The target was a DUF4920 domain-containing protein from Bacteroidota.

Target sequence: MKKILLTAIIAFGAFAINAQPPAGEAKPGDSYGEKVSADGALSLADFNKKLKNGGTYSGKIKGVVKESCATKGCWMTMELPDKTKMQIKFKDYGFFVPSAIVGKTVVLDGTARQKIVTVNELKHYAEDAKKSKAEIDAITKPETQVKFEADGVLVVS

Starting minibinder sequence: QNEKSYSKKEIIEIFNALKERFELYKRLLKDAPGLKEAFEEIEHIIRVIQKRLDRDDDSKEENAFVMRIVSVLADPLEEILNEYGVVIAEKLQ

Structure prediction before any mutation:
């Protein structure tokens, strides 16, 4: 019956199956994943420019970590100069970052993509999810999504 | 905060339950093009977990690491339920 199956889905999702982020102070020189040197890293301004022009980028960038996953250390973010929040994930979940990395300047080596989801696409997705008319009508601006998959992270300051 | 230690058997049971929830969501939501990237990401996480579970390693350190990845898998599944809960509920009628 629908009630029993839905209850089972909710009950399982309510379990706290979180792990802690790794320990550590994220001091200058600390690294995670594949080894990264600081040489040749783009500023976020130059990175954003390349990303807007080609939609993708492979290489190194340098920026300040704004947020991280407090429960797992499985993602972190940076704010781009245009205020876009860039989501950073780690290749194959092969490494995680300590909470102390927030506020540090790091070099990332990896691959990034920008995707712009139009208003019409956002409305279509909301309709498919059976969102209310009010929720659908509130969608008035496109969404810019920037994701960086890091092979390695180096703390520089 | 108190850290729970999971045995490899417990991790496999949790992982299997999450895989079953994903198969259910794929069946119920197969016509939702907005979920294509989410499904691909979940499939990737499942392959990573399976590859690590296939190793002959039952140490506390490996189990803690694998369980961290299993907890990552739960996040996109919960997001699908949050975003598509009305559709899921209708299709389960």
């Amino acid at each position: 019956m629908k009630k029993i199956l839905l209850t089972a889905i909710i009950a399982f999702g309510a379990f706290a199956i979180n792990a802690q982020p790794p320990a550590g102070e994220a001091k200058p020189g600390d690294s995670y994943g594949e080894k990264v040197s600081a040489d040749g890293a783009l500023s976020l301004a130059d990175f954003n420019k390349k990303l807007k022009n080609g939609g993708t980028y492979s290489g190194k960038i340098k920026g300040v970590v704004k947020e991280s996953c407090a429960t797992k250390g499985c993602w972190m973010t940076m704010e781009l100069p245009d205020k876009t929040k860039m989501q950073i994930k780690f290749k194959d979940y092969g490494f995680f970052v300590p909470s102390a990395i927030v506020g540090k300047t790091v070099v990332l080596d990896g691959t990034a993509r920008q995707k712009i989801v139009t208003v019409n696409e956002l409305k279509h997705y909301a309709e498919d999810a059976k969102k209310s008319k009010a929720e659908i009508d509130a969608i008035t601006k496109p969404e810019t999504q920037v994701k960086f998959e890091a092979d390695g992270v180096l703390v520089v300051s | 905060q108190n850290e729970k230690s999971y045995s490899k058997k417990e991790i496999i049971e949790i992982f299997n339950a999450l895989k079953e929830r994903f198969e259910l969501y794929k069946r119920l939501l197969k016509d939702a093009p907005g979920l294509k990237e989410a499904f691909e990401e979940i499939e990737h996480i499942i392959r990573v977990i399976q590859k690590r579970l296939d190793r002959d390693d039952d140490s506390k350190e490996e189990n803690a690491f694998v369980m961290r990845i299993v907890s990552v898998l739960a996040d996109p599944l919960e997001e699908i339920l949050n975003e598509y809960g009305v559709v899921i509920a209708e299709k389960l009628q």

All structures and binding changes described here were computed predictions, not measurements.

The complex with the binder bearing Val87→Ile + Leu92→Trp was predicted to be looser than with the starting design. In the binder's third helix, Ile87 kept valine's contacts with target Ala129 and Lys130, and Trp92 added a backbone hydrogen bond to target Lys2. Losses elsewhere, including binder Glu83's backbone hydrogen bond to target Lys131, may have outweighed that gain.

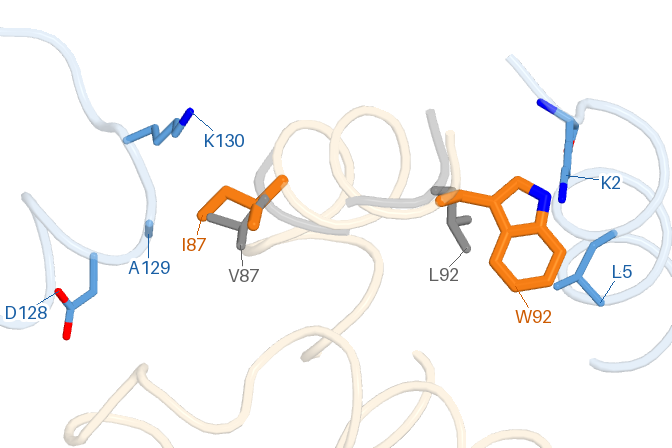
Leu92→Trp and Val87→Ile near target Lys2, Ala129 and Lys130, with old side chains gray, new ones orange and target residues blue. Dashes in these pictures mark polar contacts in a single prediction; a bond that most other predictions lack is treated as absent in the text.

The Arg21→His + Gly34→Pro variant's predicted engagement with the target faded. Arg21, in the first helix, had hydrogen-bonded to the backbone of target Ile9, whereas the shorter histidine lay against target Ile4 and Ala8. Pro34, in the second helix, met target Tyr125, but the whole binder shifted, obscuring each substitution's part.

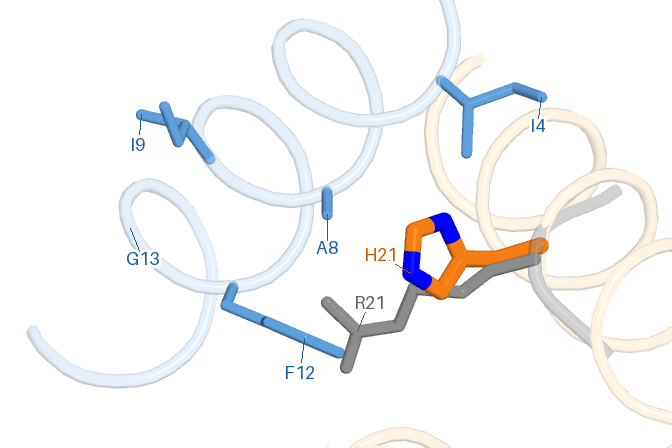
Arg21→His with target Ile4, Ala8 and Ile9.

Under Glu3→Ser + Pro33→Asp, predicted affinity went up, and this variant became the best design so far. Loop position 3 had no stable target contact either way. In the second helix, Pro33 had only grazed the target, while Asp33 hydrogen-bonded to target His124 and, through the backbone, to target Asp128. These bonds probably explained the gain, despite the like charge of Asp128.

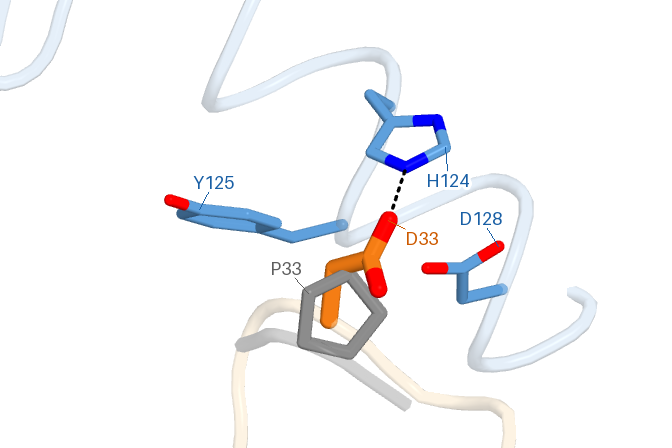
Pro33→Asp with target His124, Tyr125 and Asp128.

Introduced into the best design so far, Phe65→His + Val86→Ile produced no net change in predicted binding and was not kept. In the third helix, His65 preserved the ring's contacts with target Gly94 and Phe96 and added a hydrogen bond to the backbone of target Tyr93. Ile86 rested against target Lys130 as valine had.

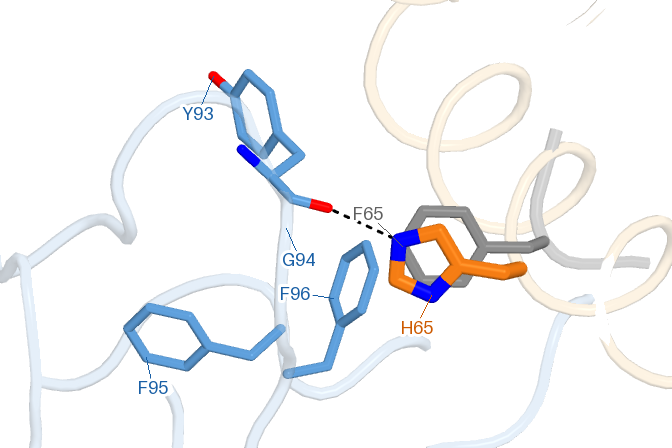
Phe65→His with target Tyr93, Gly94 and Phe96.

Asp31→Leu + Val48→Leu + Ile69→Thr counted as a loser for predicted binding. Loop position 31 stayed marginal, and Leu48 retained contact with target Asp92. The clearest change was in the third helix, where Ile69 had nestled against target Tyr93 and Phe96. The smaller, polar threonine hardly reached these rings, a plausible cause of the loss.

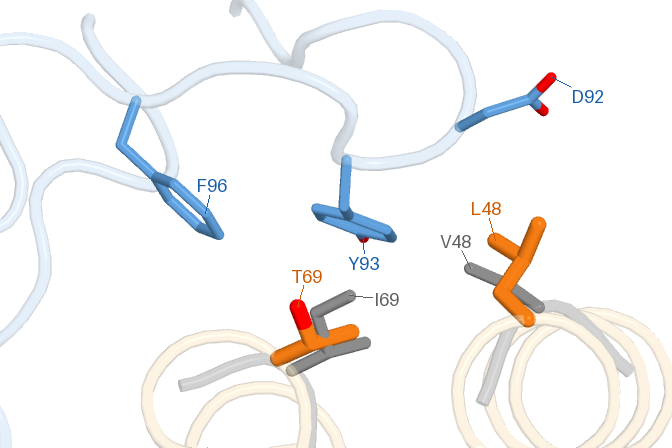
Ile69→Thr and Val48→Leu with target Asp92, Tyr93 and Phe96.

In silico, the affinity of the Asp33→Pro + Tyr84→His + Glu90→Asp variant declined sharply. Restoring proline removed the hydrogen bonds to target His124 and Asp128. Late in the third helix, His84 gave up most of tyrosine's contact with target Asp128 and Ala129, and the shorter Asp90 lost the salt bridge to target Lys130. All three changes loosened the hold on one stretch of the target.

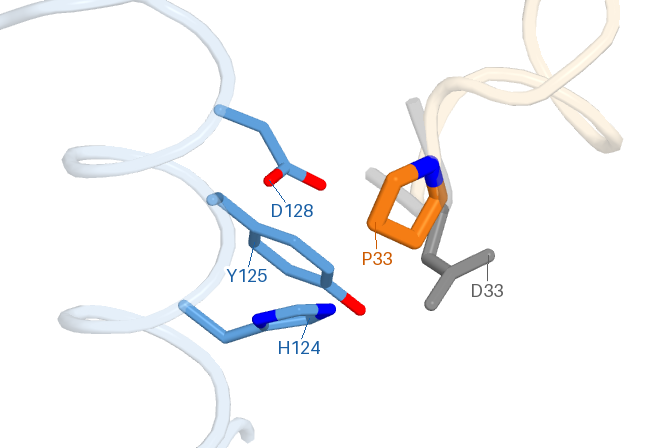
Asp33→Pro with target His124, Tyr125 and Asp128.

With Ser5→Glu + Ala32→Ser + Arg68→Met, the complex was likely no different in strength, and the variant was set aside. Both loop positions remained peripheral. In the third helix, Met68 lost arginine's hydrogen bond to the backbone of target Gln20 but still lay against target Ala19, Lys72 and Phe96, suggesting that a long, flexible chain mattered more here than charge.

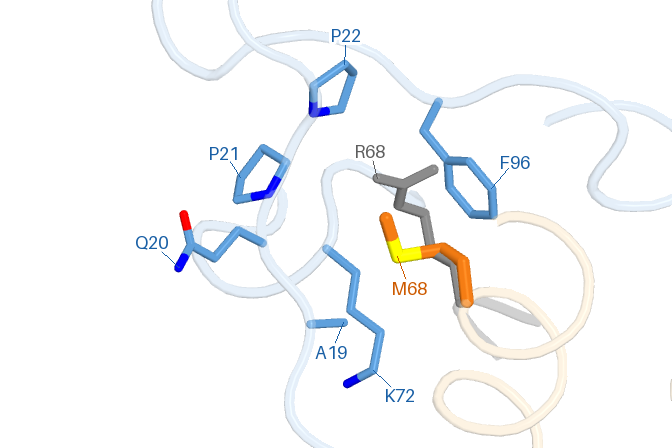
Arg68→Met with target Ala19, Gln20, Lys72 and Phe96.

The Ile45→Leu + Tyr84→Trp variant's modelled engagement weakened. Leu45, in the second helix, still met target Tyr93, and Trp84 still met target Asp128 and Ala129. However, binder Glu41 lost its hydrogen bond to Tyr93 and binder Asp33 its backbone bond to Asp128, so the new shapes may have disturbed neighboring polar contacts.

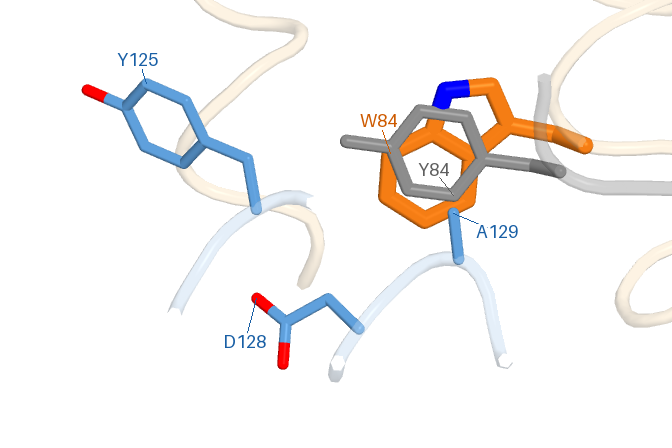
Tyr84→Trp with target Tyr125, Asp128 and Ala129.

Under His44→Ile + Ile69→Met, predicted affinity went down. His44, in the second helix, had hydrogen-bonded to target Asp92, which an isoleucine side chain cannot do. Met69 kept target Phe96 but lost Tyr93. New contacts near the binder's N-terminus apparently did not compensate.

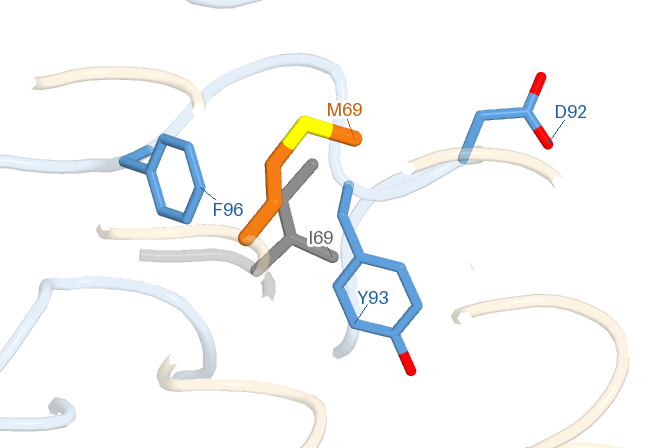
Ile69→Met with target Asp92, Tyr93 and Phe96.

Adding Tyr6→Phe + Ala32→Leu left predicted binding about level, and neither was retained. Without its hydroxyl, loop residue 6 lost a hydrogen bond to the backbone of target Ala16, while Leu32 made fuller contact with target Asp128. Binder Glu41 also lost its salt bridge to target Lys89. Gains and losses may have cancelled.

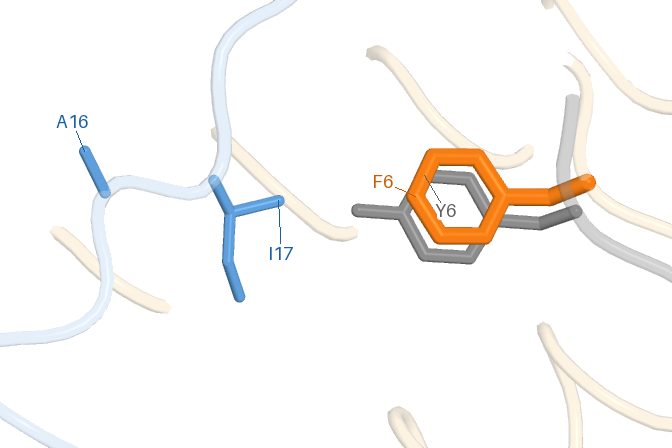
Tyr6→Phe with target Ala16 and Ile17.

Glu37→Tyr + Met67→Ile came out as a loser in the binding prediction. Glu37, in the second helix, had formed salt bridges with target Arg113 and Lys115, whereas the neutral tyrosine only brushed Lys115. Ile67 preserved methionine's contact with target Ile17, making the lost charge pairing the likelier cause.

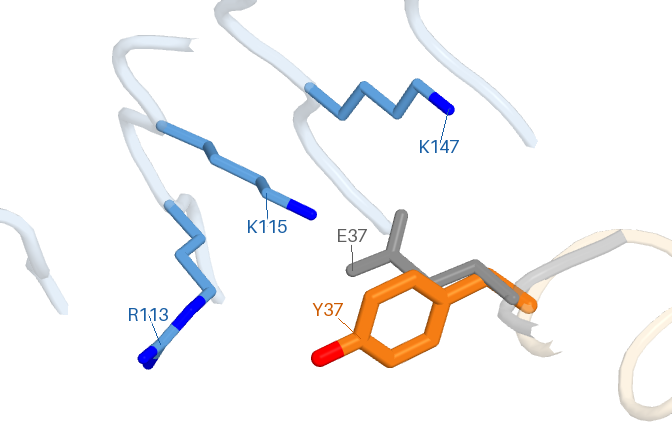
Glu37→Tyr with target Arg113, Lys115 and Lys147.

The computed affinity of the Glu37→Lys + Ile69→Val + Ser71→Arg variant fell far below that of the best design so far. Lys37 replaced an acid suited to target Arg113 and Lys115 with a like charge and made no stable contact. The shorter Val69 lost target Tyr93. In the third helix, Arg71 traded serine's contact with target Ile17 for Phe15 and Ala19, gaining a bond to the Phe15 backbone that evidently could not rescue the variant.

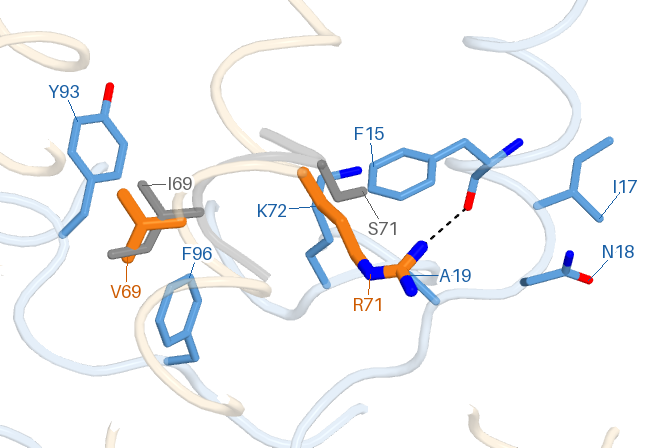
Ser71→Arg and Ile69→Val with target Phe15, Ile17, Ala19, Lys72, Tyr93 and Phe96.

The complex carrying Glu41→Arg + Arg68→Trp + Ser71→Ala was predicted to be much looser. Glu41 had paired with target Lys89 and hydrogen-bonded to target Tyr93, but arginine lost both and placed a positive charge beside the lysine. Trp68 spread onto target Pro21 and Pro22, and Ala71 lost target Ile17. Repulsion was a plausible cause, though it was not isolated.

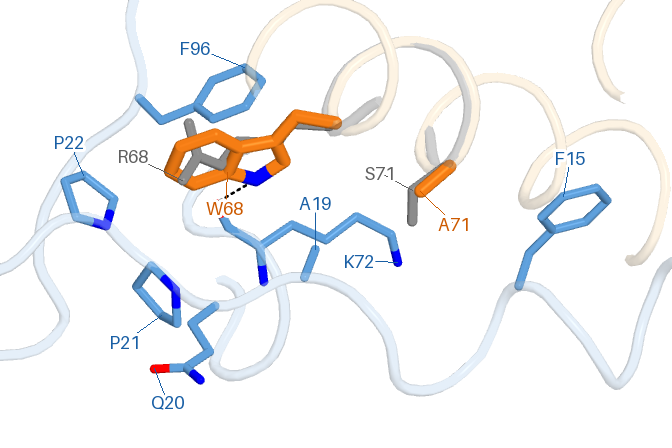
Arg68→Trp and Ser71→Ala with target Ala19, Pro21, Pro22, Lys72 and Phe96.

The Tyr6→Phe + Asp33→Asn + Phe65→Leu variant's engagement likely faded. Phe6 exchanged its bond to target Ala16 for contact with Ile17. Asn33 kept aspartate's hydrogen bonds and removed the like charge beside target Asp128, which looked favorable. Leu65, however, only skimmed target Gly94 and Phe96, suggesting that this surface needed a flat ring.

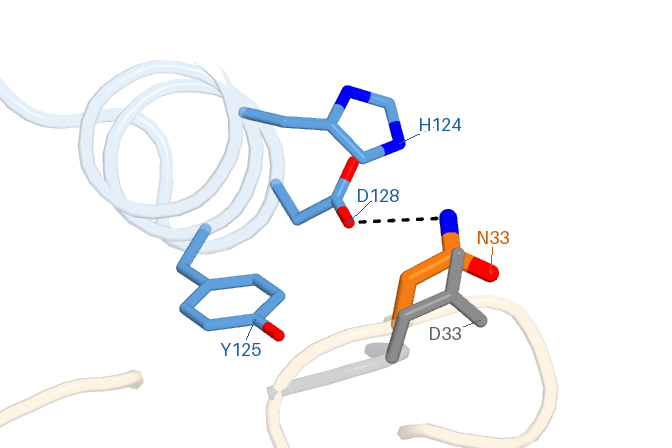
Asp33→Asn with target His124, Tyr125 and Asp128.

Under Ala32→His + Ile69→Trp + Glu83→Leu, predicted affinity dropped steeply. The binder could not be placed reliably, so no new contacts could be read. Tryptophan may have been too bulky for isoleucine's place against target Tyr93 and Phe96, and leucine could not reproduce Glu83's salt bridge to target Lys131.

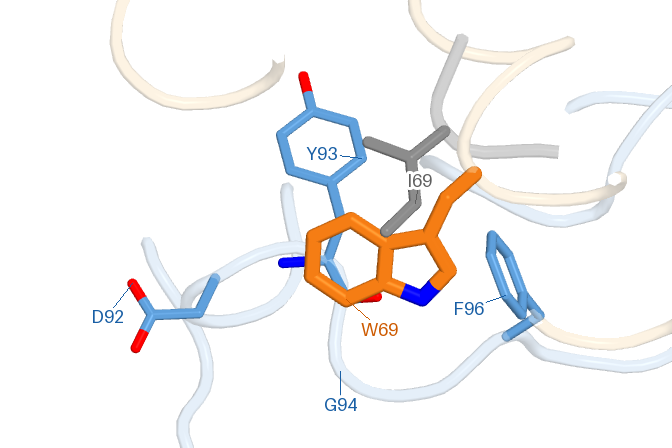
Ile69→Trp with target Asp92, Tyr93, Gly94 and Phe96.

Introduced together, Ala32→Ser + Phe65→His + Arg68→Met produced a gain in predicted binding, and this became the best design so far. His65 again bonded to the backbone of target Tyr93, Met68 lay against target Ala19, Lys72 and Phe96, and Ser32 stayed marginal. Each had appeared earlier in a neutral variant, and some other contacts were lost, so the contacts did not fully explain the gain.

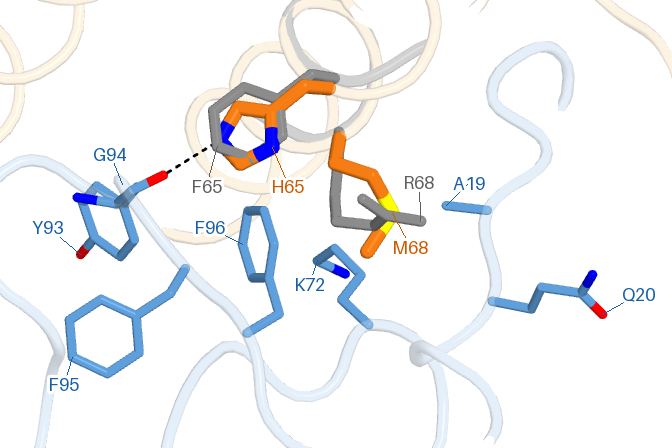
Arg68→Met and Phe65→His with target Ala19, Lys72, Tyr93, Gly94 and Phe96.

Glu83→Ser + Glu90→His + Leu92→Asp counted as a loser for modelled binding. Ser83 kept the backbone hydrogen bond to target Lys131 but lost the salt bridge. His90 gave up an already faint contact with target Lys130, and the charged Asp92 abandoned leucine's hydrophobic contact with target Leu6. The changes at 83 and 92 probably mattered most.

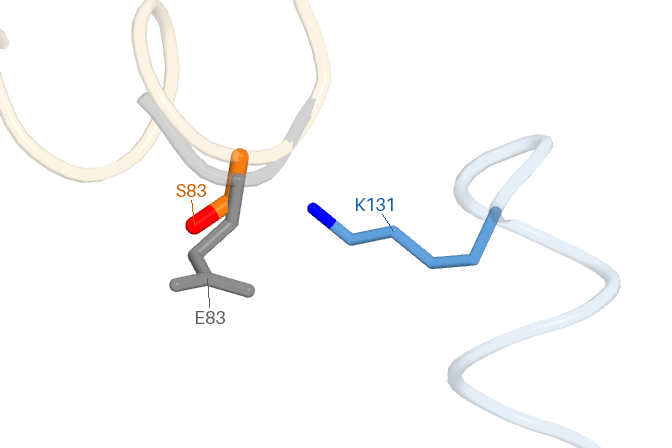
Glu83→Ser with target Lys131.

In silico, the His65→Ile + Val72→Phe + Val86→Asp variant's affinity declined greatly. Ile65 lost the bond to target Tyr93 and most of the ring's contact, and Asp86 no longer met target Lys130. Midway along the third helix, Val72 had fitted against target Lys72, Cys74 and Tyr93, whereas phenylalanine reached Trp75, Tyr93 and Phe96. Binder Met68 and Ser71 also lost target Lys72, suggesting that the larger ring pushed this stretch away.

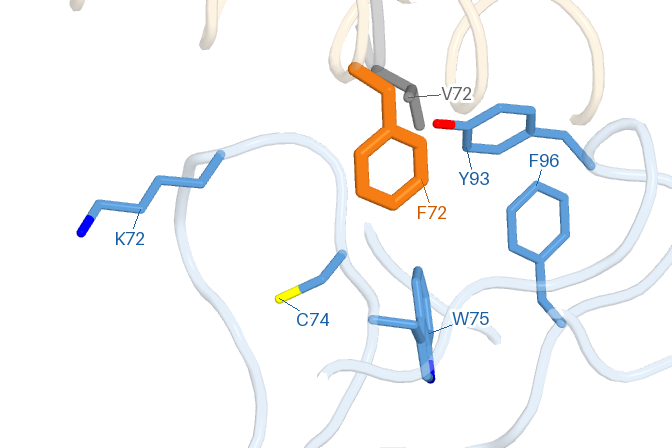
Val72→Phe with target Lys72, Cys74, Trp75, Tyr93 and Phe96.

The best design overall carried Glu3→Ser + Ala32→Ser + Pro33→Asp + Phe65→His + Arg68→Met. It had a confidently modelled interface and was predicted to bind far better than the start.

Final sequence: QNSKSYSKKEIIEIFNALKERFELYKRLLKDSDGLKEAFEEIEHIIRVIQKRLDRDDDSKEENAHVMMIVSVLADPLEEILNEYGVVIAEKLQ

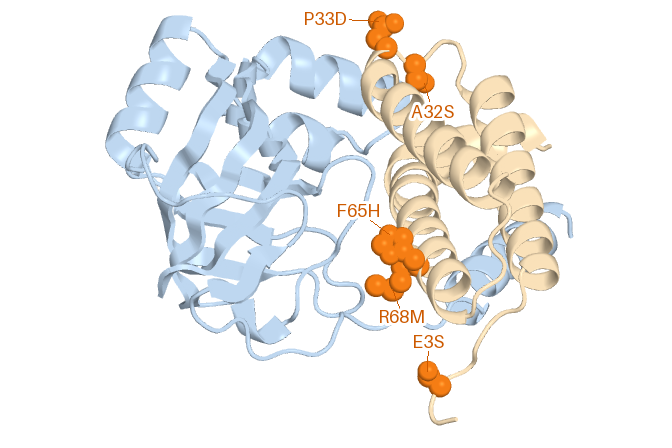
The final complex, with the target pale blue, the binder pale orange and side chains differing from the start as orange spheres.

The predictions favored an interface carried by the binder's second and third helices, though every variant combined substitutions, so single-position preferences remained inferences. Around target Lys72, Tyr93 and Phe96, they favored a ring at binder position 65, isoleucine at 45 and 69, a long flexible chain at 68 and small residues at 71 and 72. Binder Asp75 paired with target Lys72 throughout the starting and final models but was never varied.

Around this patch, the predictions favored acids at binder positions 37, 41 and 83, facing target Lys115, Lys89 and Lys131, and hydrogen-bonding side chains at 33 and 44, facing target His124 and Asp92. Binder Tyr84, Val86, Val87 and Leu92 supplied further nonpolar contact. The changes to avoid, by these predictions, were positive charges at 37 or 41, aliphatic residues at 65, any tested replacement of Ile69, a bulky ring at 72, and aspartate at 86 or 92.